# Changes to a nanobody against Nanoarchaeum equitans DnaG

The target is the DNA primase DnaG from Nanoarchaeum equitans.

Target sequence: MAKFAPVQYKYIIKAEFEIDGIVDREDIIGAIFGQTEGLLGMELDLRELQKQGKLGRIEVEYKRVGNKTIGTITIPTSLKAVETSLIAAAIETVDRVGPAKARFRVKEIVDVRSSKREYIRNRAKELFVQLLSKTAPDIEELRRELEEAYYSKQLIEYGEEKLPAGPLVEKSDEIILVEGRADVVNLVKHGILNVLGMNGINIPKSVVELSKRKKVTLFIDGDRGGELVLRNLLAAGADIDYVAVAPPGREVEELTNKEILKALKSKIPLEQYIKNLRISINNDENKEKYKELLSKVFDTKKAIVFDEQFNIIDEKPLEEIDKLPSAYGIAIDKILDNETYAKIKGKYQLILALDSNVNAQERVITLKDIQ

Starting nanobody, numbered sequentially along the chain: EVQLVESGGGVVQPGGSLRLSCAASGFSFSSYYLYWYRQAAGIERELIASISRGGYTNYVDSVKGRFTISRDNSENTMYLQMNSLRAEDTGLYYCAAKSYTYGKNPQLYEYWGQGTLVTVSS

Predicted complex (target, then binder):
Amino acid sequence: MAKFAPVQYKYIIKAEFEIDGIVDREDIIGAIFGQTEGLLGMELDLRELQKQGKLGRIEVEYKRVGNKTIGTITIPTSLKAVETSLIAAAIETVDRVGPAKARFRVKEIVDVRSSKREYIRNRAKELFVQLLSKTAPDIEELRRELEEAYYSKQLIEYGEEKLPAGPLVEKSDEIILVEGRADVVNLVKHGILNVLGMNGINIPKSVVELSKRKKVTLFIDGDRGGELVLRNLLAAGADIDYVAVAPPGREVEELTNKEILKALKSKIPLEQYIKNLRISINNDENKEKYKELLSKVFDTKKAIVFDEQFNIIDEKPLEEIDKLPSAYGIAIDKILDNETYAKIKGKYQLILALDSNVNAQERVITLKDIQ
Amino acid sequence: EVQLVESGGGVVQPGGSLRLSCAASGFSFSSYYLYWYRQAAGIERELIASISRGGYTNYVDSVKGRFTISRDNSENTMYLQMNSLRAEDTGLYYCAAKSYTYGKNPQLYEYWGQGTLVTVSS
């Protein structure tokens, strides 16, 4: 960390603050960077300006008085007066430090070479008001990018697979397991720090091992993809204790804090979730279509393939089942066994059969399931 | 389920000691500021002790020197050691955990326990 002589800078921003709580120094600096991100565009991003040497080290002096933190910040800058004034004005918008309410007020902007305080004060007010009256799409995109970068730095890597994880995954007795990195970032963003992500293609060995040592809540998307994730975990031998589900049609990575907390509060034991899936089949709006298709194949020794509207696409004897095209679903006049499954694996999303002797990766509905 | 659960409250004589615990489930304390609040009958809930993420502690004057707040992030637990208890310390003691995120959807995370009763009487 460089020690700077003031002569290298053109201006020094001096601001006072009052914080309604006792806070760590790091959170004062973090609030300045975090709450000004996206306000002034990429050219005036405070972290980038600091990397370029155009913004000096933020110096903080403070004292704790009762349940308040009161102090000053000093920010040297080599920027021109207009840019310095914009940054100074943006600092006055910082209203939180950690969990505490805060008020920042620029006391002065000192011209290191001469006295230009009156000009800077007047001009900064004009420019800051002008800036706050605008919303630009580019600013919103920049804010999202900086937000992602910030929370990604708080993640750790877990296991030999270097899985994305919140910082508390190893220390907590309870783990929230999610599908991928974006889910981990979103949960960490919302204060859930005992979270572990997976590789969406294969179930990591480290996840299976961890699940046997810790209490695990699987937090899945509110669609069919979430069910597949659970199925793959169970096939790999993971010991899942609870399931939490995002609202219908929503992904964990896009949930708000309220939705995350509601889903986690409404988690249910794995056994109950599996039971509810079977009940949901009975309430499925397509139940009558499943019955119709199974009835059509019953005692015919044939298989029928159908589209998402349940229109029959093709029909062949069971002996020619491997010659049927890929489609949304297939109905067969037999018990699904390993031999038959090997011939149709991966060609369909839905399998209707008389009964099943296999753990298929696709959804299987039998006569027993639709009674 | 996200919960804070207080324990260790009870009846104690003036001059006695109690140790309150607050355990978190469903989330981890390490990125949170932690607090003990007290509510006596007919009075609004008041903050009595706080401990920052970095371990910096603060107390209201009425408990300073008598109460000690501490945290054990590895056990996901916060403590309040209460010594030299007085009748005016009687009340319902709540733990709270607070954290704030910045960005497009800034959010204050604020969790509270249900409280544990401390009665100081002879």

Every structure and binding effect described here is a computational prediction, not a measurement.

## S50Y and Y56E

Once S50Y and Y56E are introduced in CDR2, the binder is predicted to bind more loosely. Its Ser50 only grazes the target, whereas Tyr50 rests against target Ile22 and hydrogen-bonds to its backbone. Binder Glu56 gives up the tyrosine's packing with Ile22 and forms a salt bridge with target Arg64. The binder shifts and its Asn58 loses a hydrogen bond to the target's Gly66 backbone, perhaps because the new ring is hard to accommodate. The starting sequence remains the working design.

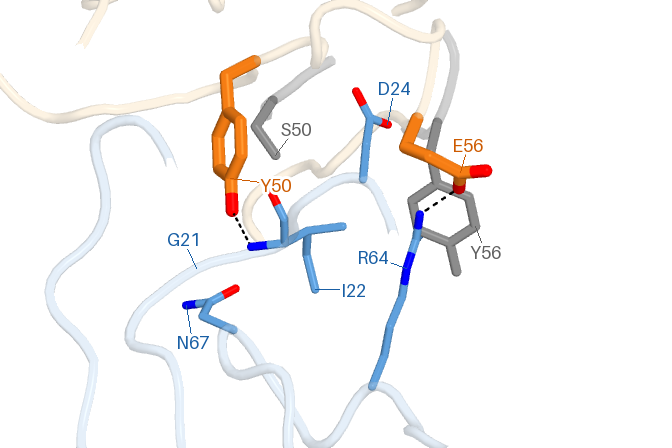
S50Y and Y56E near target Ile22, Arg64 and Asn67, with old side chains gray, new ones orange and target residues blue. Dashes in these pictures mark polar contacts in a single prediction; only those that persist from model to model count as bonds in the text.

## S50A and Y56E

S50A with Y56E is expected to leave binding about as is. The binder's small Ala50 touches target Ile22, and its Asn58 gains contact with target Arg64. Binder Glu56 again trades aromatic packing for a salt bridge to Arg64, so gains and losses may cancel. Neither change is kept.

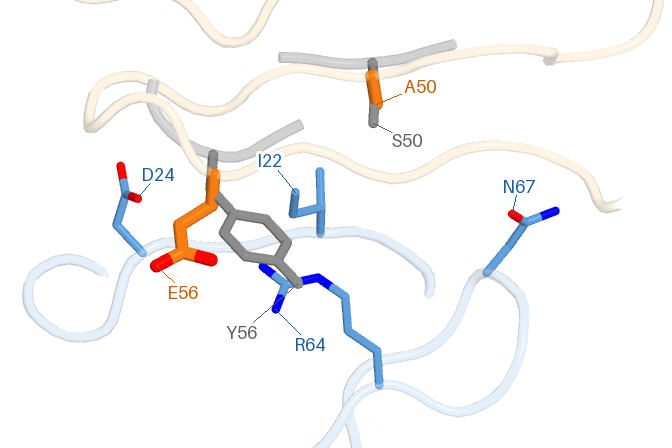
S50A and Y56E beside target Ile22 and Arg64.

## Y56E and K104R

With Y56E and K104R, the modelled association seems to hold. Binder position 104 makes no lasting contact as lysine or arginine, which suggests that the Glu56 salt bridge to target Arg64 roughly replaces the tyrosine's packing. The working design is unchanged.

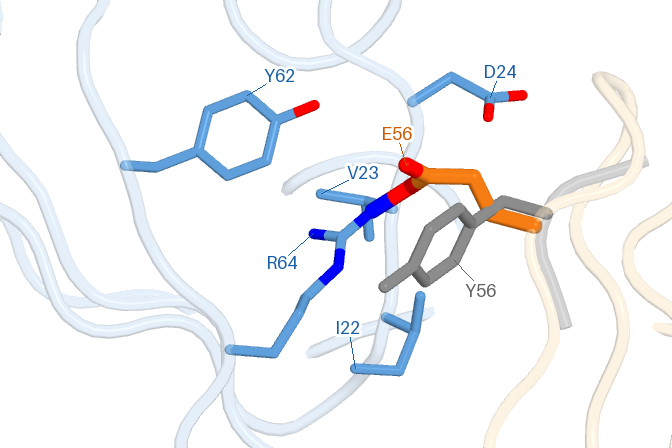
Y56E with target Ile22, Asp24 and Arg64.

## S50M and Y56E

Our model estimates that S50M with Y56E slightly boosts binding. Binder Met50 lies against target Ile22, the pose moves, and binder Glu56 only skims the surface that Tyr56 covered. A flexible, nonpolar methionine plausibly suits the isoleucine, although its effect is not isolated. This candidate becomes the working design.

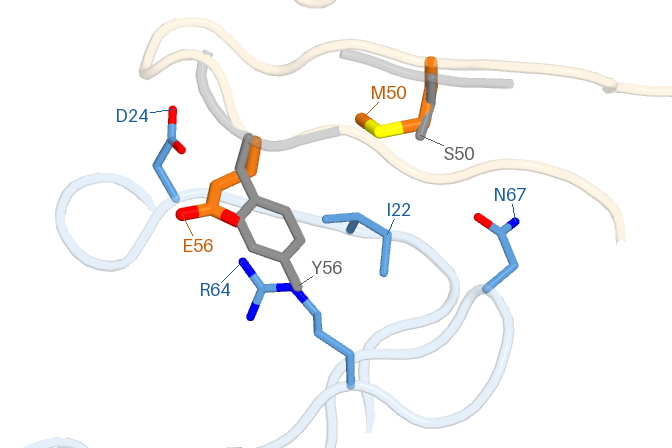
S50M and Y56E near target Ile22, Asp24 and Arg64.

## G54S and K98M

Once G54S and K98M are made, predicted binding stays much as before. Binder Ser54 adds a side-chain hydrogen bond to target Asp24 alongside the existing backbone one, and binder Met98 meets target Pro99 as the lysine does. The binder's Arg53 also gains a salt bridge with target Glu26. These polar gains may merely repay the cost of displacing water. Neither change is retained.

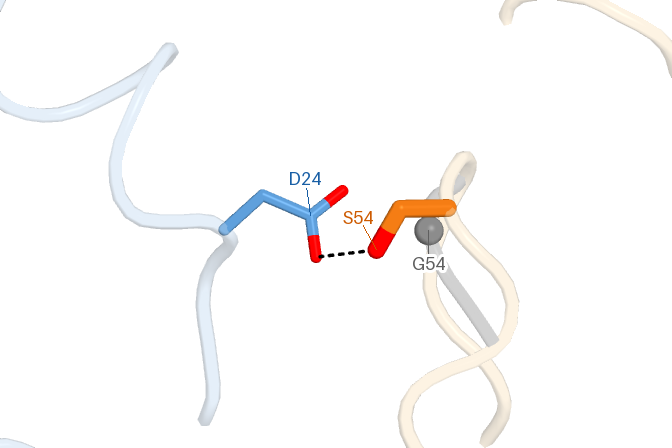
G54S beside target Asp24.

## Y32N and M50S

Y32N with M50S is expected to weaken binding slightly. Binder position 32 has no stable contact in either form, while serine at 50 surrenders the methionine's packing against target Ile22, the likelier cause. The working design stands.

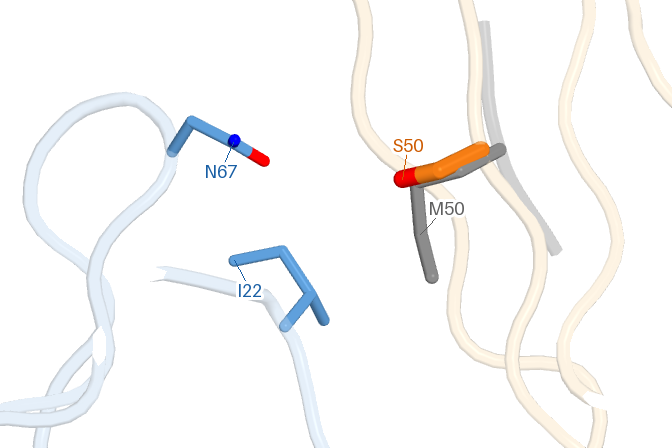
M50S with target Ile22 and Asn67.

## M50S and N58Y

With M50S and N58Y, the computed association seems to improve. Binder Asn58 touches target Ile22 and hydrogen-bonds to target Gly66 and Asn67; Tyr58 instead lies against all three. Binder Ser50 loses the methionine's contact with Ile22. Because M50S accompanies a slight loss in the previous candidate, the broad aromatic contact probably supplies the gain. Both changes are carried forward.

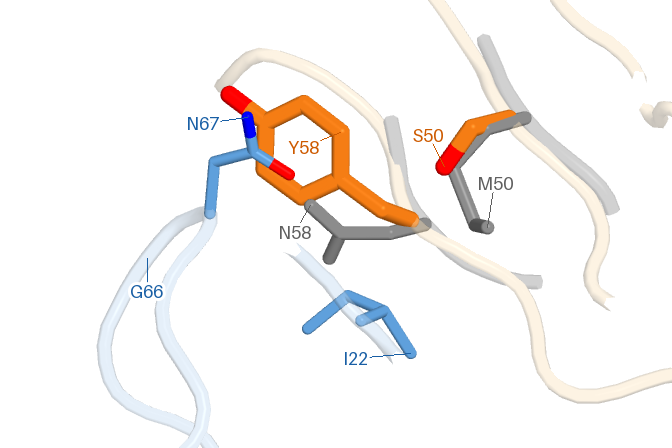
M50S and N58Y beside target Ile22, Gly66 and Asn67.

## S50Q and Y58N

Our model estimates that S50Q with Y58N diminishes binding. Binder Gln50, unlike serine, reaches target Ile22 and hydrogen-bonds to target Asn67. Binder Asn58 does likewise but lacks the ring's packing against target Gly66 and Asn67, which the added bonds apparently cannot replace. The candidate is set aside.

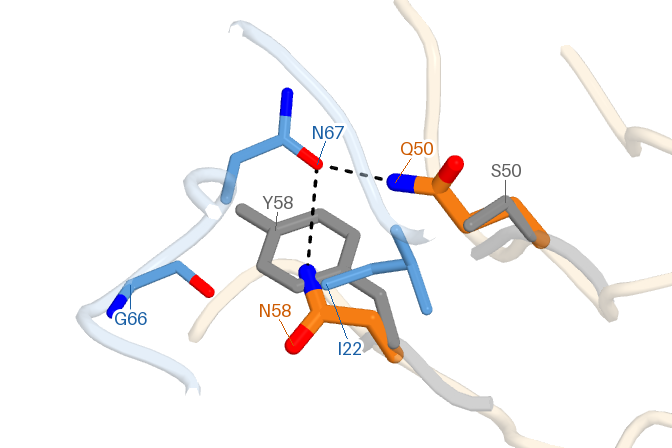
S50Q and Y58N near target Ile22, Gly66 and Asn67.

## G54S and G55D

Once G54S and G55D are in place, the binder is predicted to bind about as before. Its Ser54 again adds a hydrogen bond to target Asp24 without evident benefit, and its position 55 makes no persistent contact as glycine or aspartate. The working design keeps both glycines.

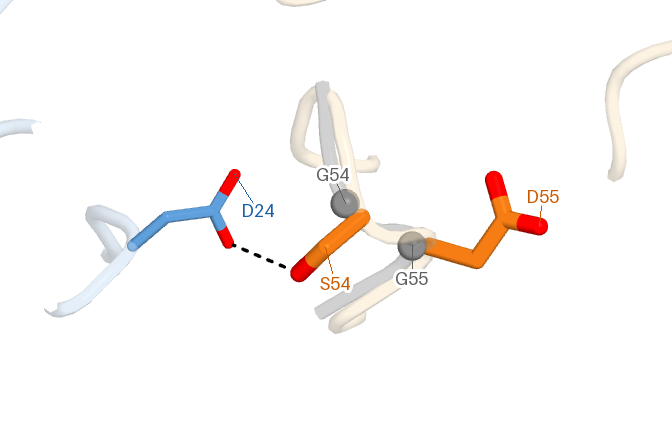
G54S and G55D with target Asp24.

## S31N and Y58N

S31N with Y58N is expected to weaken binding. Neither residue at binder position 31 engages the target steadily. Binder Asn58 replaces ring packing with hydrogen bonds to target Gly66 and Asn67, so this loop appears to prefer an aromatic partner. Both changes are dropped.

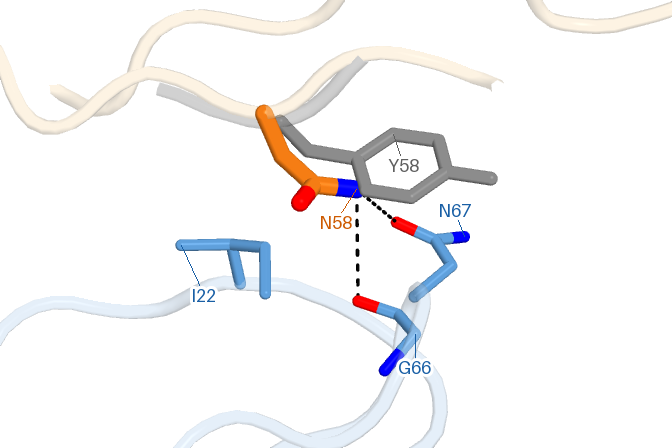
Y58N beside target Ile22, Gly66 and Asn67.

## S50R and S52T

With S50R and S52T, the modelled association seems to deteriorate sharply. Binder Arg50 gains contact with target Ile22 and a hydrogen bond to target Asn67. Binder Thr52 keeps the serine's hydrogen bond to target Asp24 and adds packing along target Ile22, Val23 and Asp24. These gains do not explain the loss. However, binder Glu56 now touches Ile22 and sits near the similarly charged Asp24, so the bulky arginine may force a repulsive arrangement. Neither change is kept.

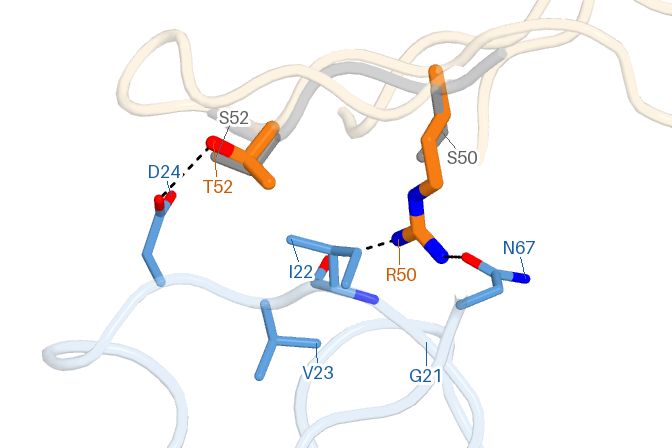
S50R and S52T near target Ile22, Val23, Asp24 and Asn67.

## S52T, T101R and L108E

Our model estimates that S52T, T101R and L108E together slightly boost binding. With its extra methyl group, binder Thr52 fits against target Ile22, Val23 and Asp24 while preserving the hydrogen bond. In CDR3, Glu108 exchanges the leucine's contact with target Pro99 for packing and a salt bridge with target Arg96, and position 101 has no stable contact either way. Binder Glu56 also settles against target Arg64. Packing and charge pairing may both contribute, and all three changes enter the working design.

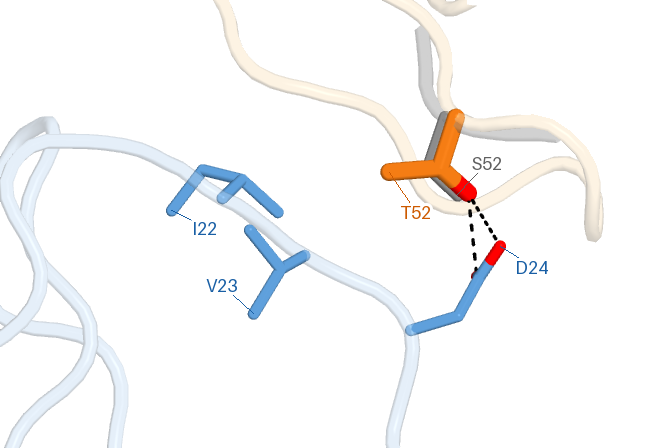
S52T with target Ile22, Val23 and Asp24.

## T52S, Y58N and E108L

Once T52S, Y58N and E108L are applied, the binder is predicted to bind more loosely. It loses the threonine's packing, the ring against target Gly66 and Asn67, the salt bridge to target Arg96, and the packing of its Glu56 with target Arg64. A hydrogen bond from binder Asn58 to Asn67 and the return of binder Leu108 to target Pro99 apparently fall short of compensating. The working design is unchanged.

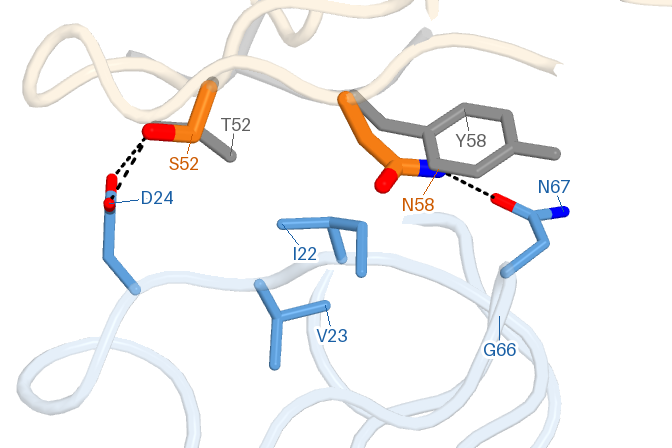
T52S and Y58N near target Ile22, Asp24, Gly66 and Asn67.

## R53N

R53N is expected to weaken binding greatly. Binder Arg53 forms a salt bridge with target Asp27 and a backbone hydrogen bond with target Asp24. The variant cannot be placed reliably on the target, so its contacts are unknown, but a short, neutral asparagine presumably forfeits an important charge pair. Arg53 stays.

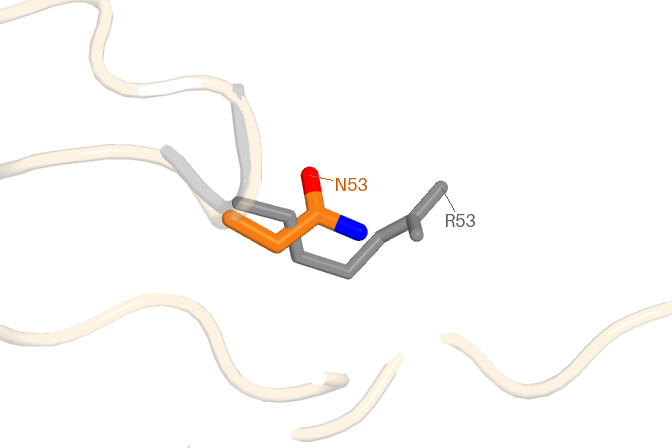
R53N, with the previous binder laid onto the new pose and no target residue close enough to draw.

## The resulting design

The best design overall carries S52T, Y56E, N58Y, T101R and L108E. It is predicted to bind far better than the starting nanobody, and its interface is modelled with confidence.

Final sequence: EVQLVESGGGVVQPGGSLRLSCAASGFSFSSYYLYWYRQAAGIERELIASITRGGETYYVDSVKGRFTISRDNSENTMYLQMNSLRAEDTGLYYCAAKSYRYGKNPQEYEYWGQGTLVTVSS

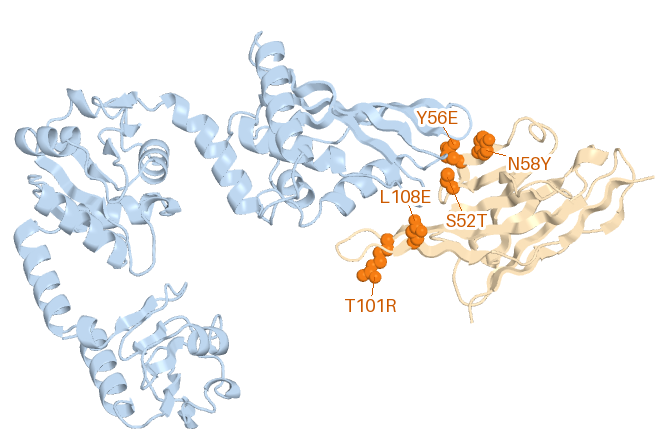
The final complex, with the target pale blue, the binder pale orange and side chains that differ from the start as orange spheres.

## What the predictions favor

The predictions most clearly favor arginine at binder position 53, paired with target Asp27, and tyrosine at 58, covering target Ile22, Gly66 and Asn67. Weaker support, from combined changes only, goes to threonine at 52 and glutamate at 108 facing target Arg96. Glutamate at 56, opposite target Arg64, serves about as well as tyrosine.

The binder's Tyr33, Tyr100 and Tyr102 contact the target's helix around Asp27 to Gln35 or its loop around Arg96 to Pro99, though no alternatives are tested. Binder Gly54 and Lys98 complete the interface, with no evident gain from serine or methionine.

The predictions argue against asparagine at binder positions 53 and 58 and, less certainly, against tyrosine or arginine at 50, where serine suffices. They also caution against bringing a negative charge close to target Asp24.